The binder covers a largely helical face in the C-terminal half of its target, a helix-turn-helix domain-containing protein from Oscillospiraceae. Nonpolar side chains make up much of this surface, with polar and charged ones scattered among them. The binder is a 79-residue minibinder that lays two helices against it.

Target: MTDADKTIYKICREQAGYTQERAAELLNCSVRQLARYEAGEVQVPDDLAYAMVRLYNSQYLAVEHLRLVSQLAASIIPAVEPVTLQTAAMRLYNTVMDFVEAHPDRKLMRIAEDGIITAEERPILDEILGELRHLSKVCFEVQAATEGEVSYAQK

Starting binder: QSALDELIEMTSNLLAQVDFIRENIARRARAARRAGRGASGRFLYSLIKQLARLLEILRRFLRRFFRVLRRIRRRRRRQ

All structures and outcomes here were computed, not measured. Every mutation was in the binder, and each mutant was built from and compared with the current lead, initially the starting design.

## Mutant 1: positions 47 and 65

With p.Leu47Ser and p.Phe65Pro, the binder was predicted to bind much less readily. On the second helix, Phe65 had lain against target Pro104, Asp105, Leu108 and Ile128, whereas proline reached only Asp105. Ser47 kept target Leu85 but lost Gln86. Proline lacks a backbone NH and disrupts helices, making it the likelier culprit, though it was not tested alone.

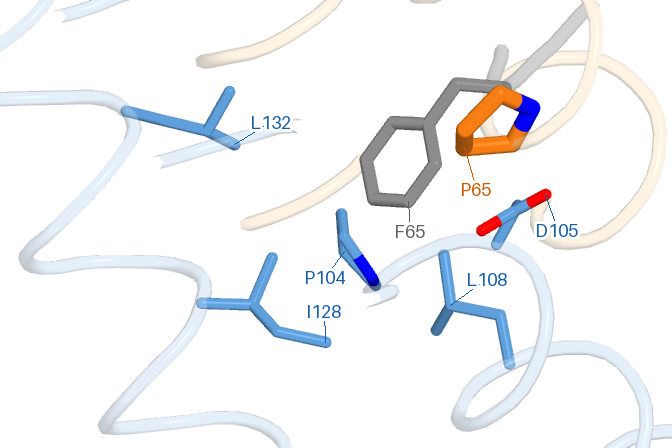
The p.Phe65Pro site, with the old side chain gray, the new one orange, and target residues including Pro104, Asp105 and Leu108 blue. In every panel, a dashed line is a polar contact in that particular model; the discussion ignores those that don't recur across predictions.

## Mutant 2: positions 17, 58 and 61

Against the current lead, p.Gln17Asp, p.Leu58Ile and p.Phe61Glu sharply diminished predicted binding. Gln17, on the first helix, had hydrogen-bonded to target Ser136, including its backbone; the shorter aspartate lost that bonding and met Phe140 instead. Ile58 kept leucine's contacts and added target Phe99. Glu61 lost target Pro104 and Asp105 and put a carboxylate against the nonpolar Phe99 and Val100, plausibly a costly mismatch.

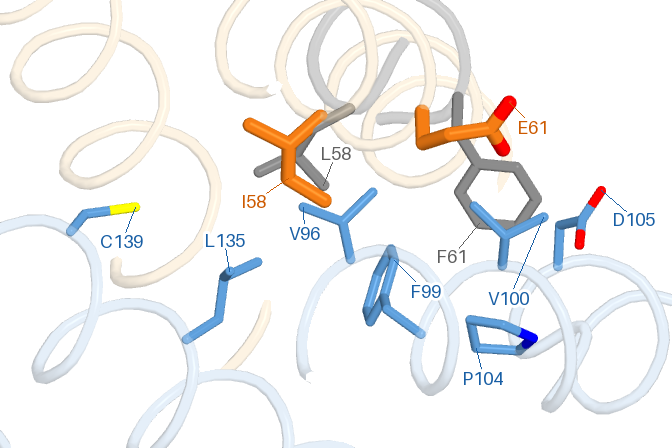
Mutations p.Phe61Glu and p.Leu58Ile beside target Val96, Phe99, Val100 and Leu135.

## Mutant 3: positions 10 and 14

After p.Met10Arg and p.Leu14Ala, the current lead remained by far the better predicted binder. Met10 had rested on target Leu129, Leu132 and Arg133, and Leu14 on Leu135 and Ser136. The mutant could not be placed reliably, so its contacts were unknown. A positive charge near Arg133 and a gap left by alanine were both possible causes.

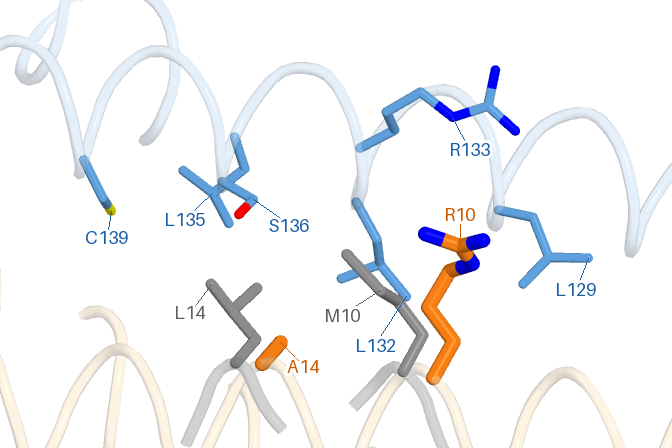
Mutations p.Met10Arg and p.Leu14Ala with target Leu129, Leu132, Arg133 and Leu135.

## Mutant 4: positions 21, 61 and 76

Applying p.Ile21Val, p.Phe61Met and p.Arg76Asn yielded a predicted binder about equal to the current lead. Val21 only grazed target Cys139 and Gln143, where isoleucine had packed, and Asn76 gave up a salt bridge to target Glu121. Met61 retained target Phe99, Val100 and Pro104, suggesting that a flexible nonpolar chain could stand in for the ring.

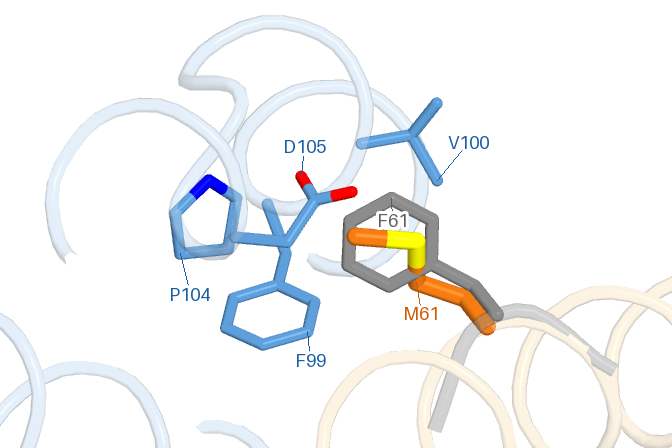
Mutation p.Phe61Met near target Phe99, Val100 and Pro104, with the old binder overlaid on the new pose.

## Mutant 5: positions 54 and 62

The model indicated that p.Leu54Ile and p.Leu62Phe weakened the interface. Ile54 kept leucine's target partners, Leu92, Tyr93 and Val96. Phe62 pressed into target Phe99, Leu132 and Leu135, where leucine had made only glancing contact. Meanwhile binder Met10 lost Leu129, Leu14 traded Leu135 for Leu132, and Gln17 lost its bond to the Ser136 backbone. The added bulk may have displaced the first helix.

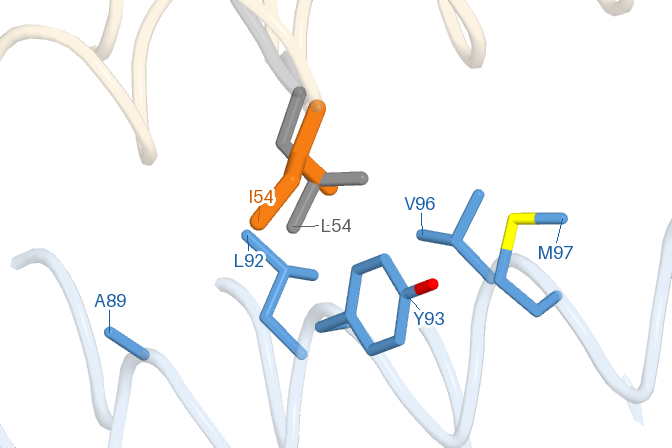
Mutation p.Leu54Ile facing target Leu92, Tyr93 and Val96.

## Mutant 6: positions 20 and 51

The pair p.Phe20Leu and p.Leu51Ala was roughly neutral for predicted binding. Leu20 let go of target Gln143, and Ala51 merely brushed target Leu92 and Val142, whereas leucine had packed against Ala89 and Val142. Binder Leu54 also lost Val96. The contacts did not explain why these losses were tolerated.

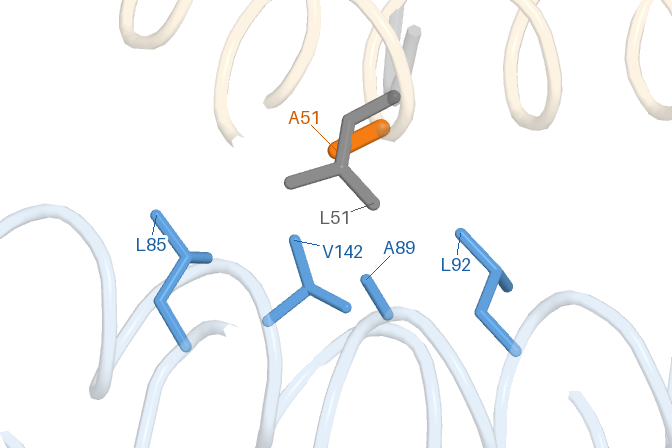
Mutation p.Leu51Ala near target Ala89, Leu92 and Val142.

## Mutant 7: positions 54 and 65

Carrying p.Leu54Phe and p.Phe65Lys, the binder was expected to bind far less readily. No dependable arrangement of the complex emerged. A ring might have crowded the leucine's site against target Leu92, Tyr93 and Val96, while lysine brought charge to the largely nonpolar patch around target Leu108. Either could have been responsible.

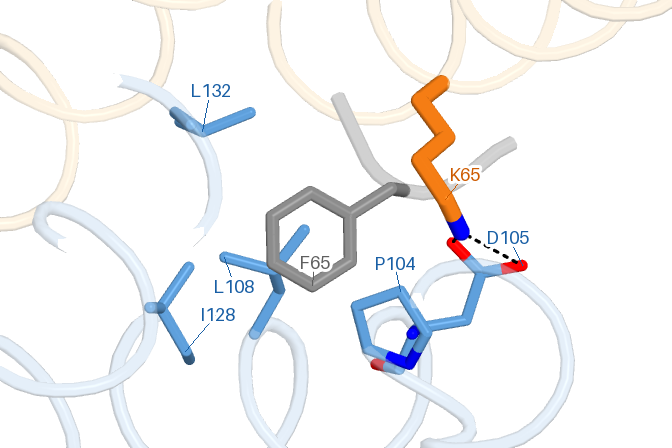
Mutation p.Phe65Lys with target Pro104, Asp105, Leu108 and Ile128.

## Mutant 8: positions 47, 50 and 57

Relative to the current lead, p.Leu47Thr, p.Gln50Phe and p.Ile57Arg improved predicted binding. Neither Gln50 nor Ile57 had touched the target consistently. Now Phe50 lay against target Ala89 and Tyr93, and Arg57 reached Met97, while Thr47 kept Leu85 but lost Gln86. Covering more nonpolar surface with a ring and arginine's long stem probably helped, although no mutation was isolated. All three were carried forward in the new lead.

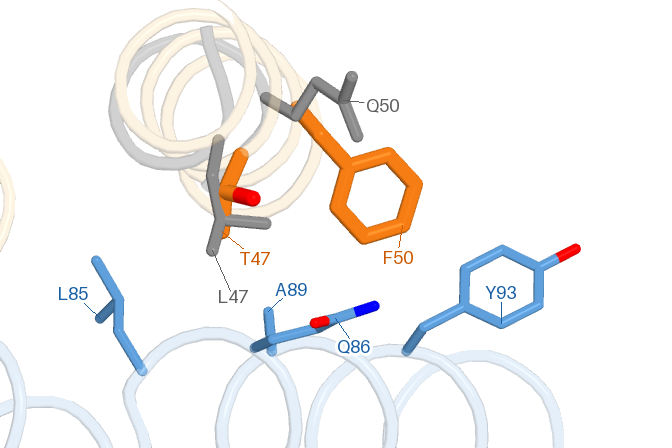
Mutations p.Leu47Thr and p.Gln50Phe beside target Leu85, Gln86, Ala89 and Tyr93.

## Mutant 9: positions 10, 25 and 50

Introducing p.Met10Leu, p.Ile25Met and p.Phe50Leu left the current lead the better predicted binder. Leu10 lost methionine's contact with target Leu129, and Leu50 no longer held Ala89 or Tyr93. Met25, like isoleucine, only skimmed target Thr146. Leucine seemed to lack the reach needed at 10 and 50, though the separate costs were unknown.

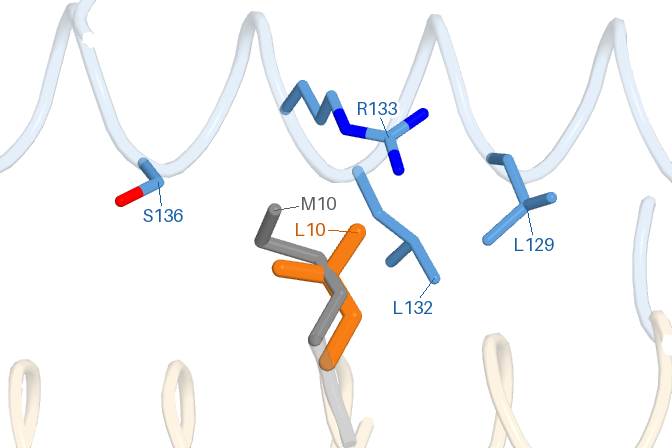
Mutation p.Met10Leu with target Leu129, Leu132 and Arg133.

## Mutant 10: positions 20 and 62

Together, p.Phe20Tyr and p.Leu62Asn yielded a looser predicted binder. Tyr20 still packed against target Gln143. Asn62 kept a faint contact with target Phe99 but none with Leu132, and binder Gln17 lost Phe140. A polar amide in these oily surroundings may have been unfavorable, but the tyrosine could not be excluded.

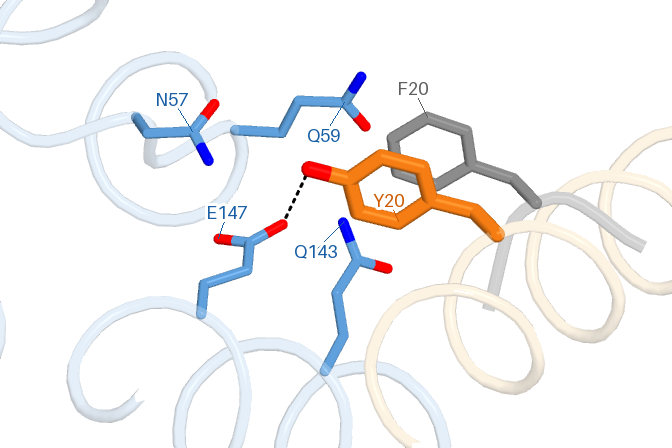
Mutation p.Phe20Tyr near target Gln143 and Glu147.

## Mutant 11: positions 6 and 44

According to the model, p.Glu6Gln and p.Leu44Thr left the interface about as strong as before. Gln6 rested on target Leu129 as glutamate had, so the charge appeared unnecessary. Thr44 lost leucine's contact with Glu149 in a target loop, apparently a dispensable one. The current lead was kept.

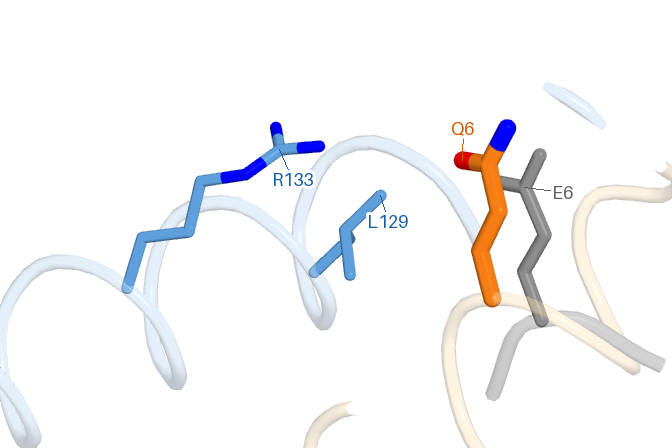
Mutation p.Glu6Gln beside target Leu129 and Arg133.

## Mutant 12: positions 51, 65 and 68

The combination of p.Leu51Ala, p.Phe65Trp and p.Val68Ala was strongly destabilizing for predicted binding. Trp65 touched the same target residues as phenylalanine, but Ala68 lost Met109 and scarcely reached Leu108, and Ala51 lost Leu85 and Ala89. Since Ala51 had been tolerated earlier, albeit in another background, suspicion fell more on an oversized tryptophan or the lost valine packing.

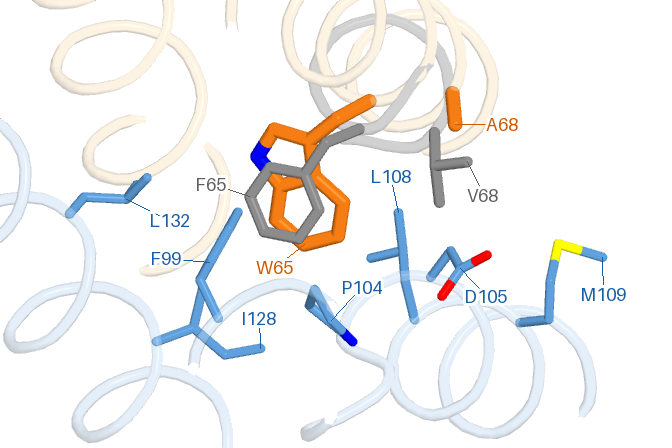
Mutations p.Phe65Trp and p.Val68Ala against target Pro104, Leu108, Met109 and Ile128.

## Mutant 13: positions 69 and 79

With p.Leu69Ile and p.Gln79Asp, the binder was predicted to bind much as before. Ile69 preserved leucine's packing on target Leu108, as might be expected of a similarly sized nonpolar residue. Asp79, at the binder's tail, lost only a marginal contact with target Gly115. Neither mutation was retained.

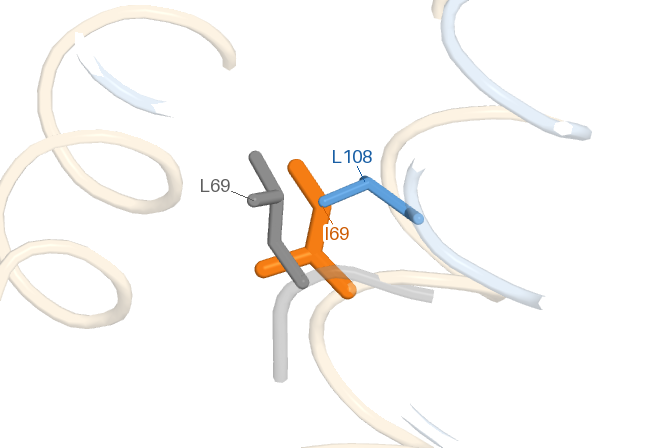
Mutation p.Leu69Ile next to target Leu108.

## Mutant 14: positions 48 and 65

Compared with the current lead, p.Ile48Leu and p.Phe65Ile conferred improved predicted binding. Leu48 settled against target Leu85, which isoleucine had hardly reached. Ile65 kept target Pro104, Asp105 and Leu108 while losing Ile128, and binder Ile72 gained Ile111. A smaller nonpolar residue at 65 may have let the helix seat better, but the gain could equally have come from Leu48. Both were carried forward in the new lead.

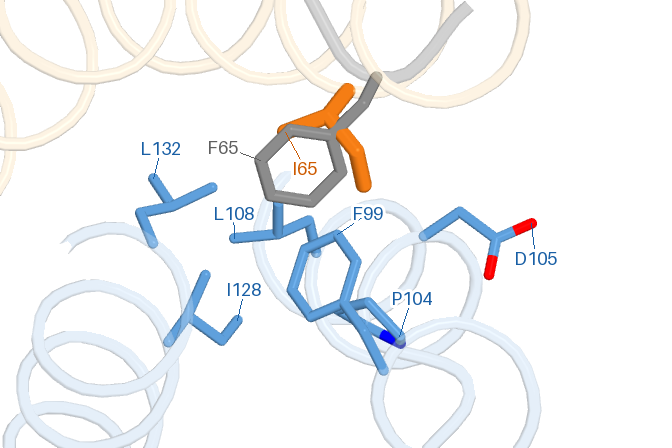
Mutation p.Phe65Ile with target Pro104, Asp105, Leu108 and Ile128.

## Mutant 15: positions 3 and 68

Adding p.Ala3Leu and p.Val68Ile produced a predicted match for the current lead. Leu3 met the same target residues as alanine, Arg122 and Leu125. Ile68 kept target Leu108 and Met109 and added Asp105. Both sites seemed to have room for more bulk without rewarding it, and the current lead stood.

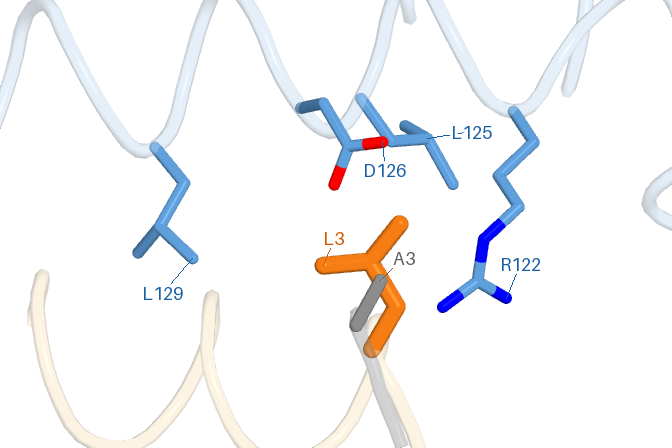
Mutation p.Ala3Leu beside target Arg122 and Leu125.

## Mutant 16: positions 1 and 51

Making p.Gln1Asp and p.Leu51Ile yielded a binder predicted to be about equivalent to the current lead. Neither residue at position 1 engaged the target steadily. Ile51 retained target Leu85, Ala89 and Val142, suggesting that this site was not particular about branching. Neither mutation was adopted.

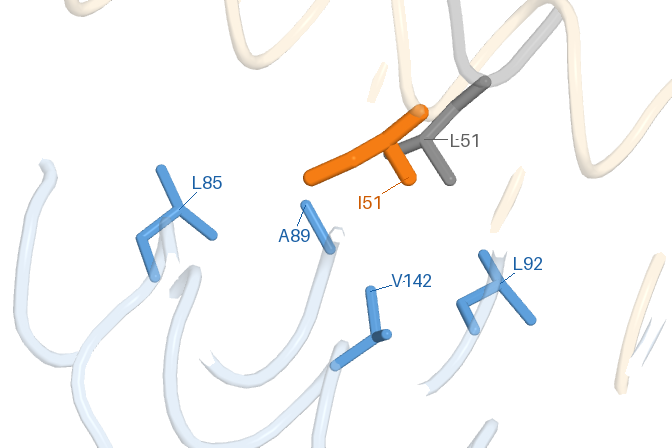
Mutation p.Leu51Ile facing target Leu85, Ala89 and Val142.

## What the predictions favored

The best design was mutant 14, which carried p.Leu47Thr, p.Ile48Leu, p.Gln50Phe, p.Ile57Arg and p.Phe65Ile. Its interface was modelled confidently, and it was predicted to bind better than the starting design.

Final binder: QSALDELIEMTSNLLAQVDFIRENIARRARAARRAGRGASGRFLYSTLKFLARLLERLRRFLRRIFRVLRRIRRRRRRQ

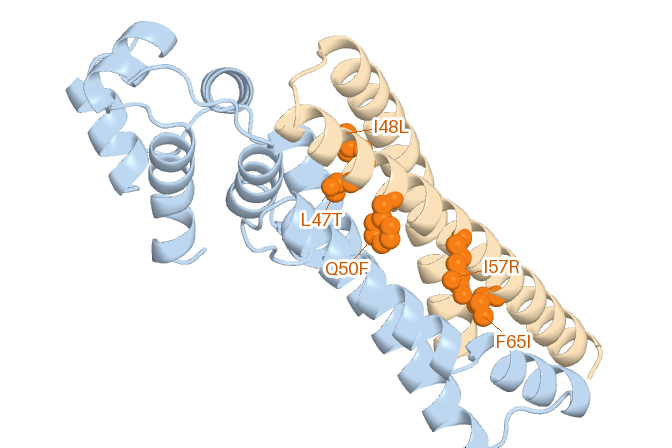
The whole final complex, with the target pale blue, the binder pale orange and side chains that differ from the start as orange spheres.

The predictions favored a long nonpolar face on the binder's second helix, though mutations always came in groups, so individual preferences remained inferences. That face had Leu48 on target Leu85, an aromatic ring at 50 over Ala89 and Tyr93, leucines at 54 and 58 around Val96, and a long side chain at 57 reaching Met97. It continued with phenylalanine or methionine at 61 against target Phe99 and Val100, isoleucine at 65, and valine or isoleucine at 68 against Leu108.

On the first helix, the predictions favored keeping Met10 and Leu14 against the target stretch from Leu129 to Ser136, with Gln17 hydrogen-bonding to Ser136. Binder positions 1, 3, 6, 44, 76 and 79 tolerated the substitutions tried.

The changes to avoid were those accompanying predicted losses: proline within the second helix, charge at 10, 17, 61 or 65, tryptophan at 65, alanine at 14 or 68, leucine at 10 or 50, and the tested replacements of leucine at 54 and 62.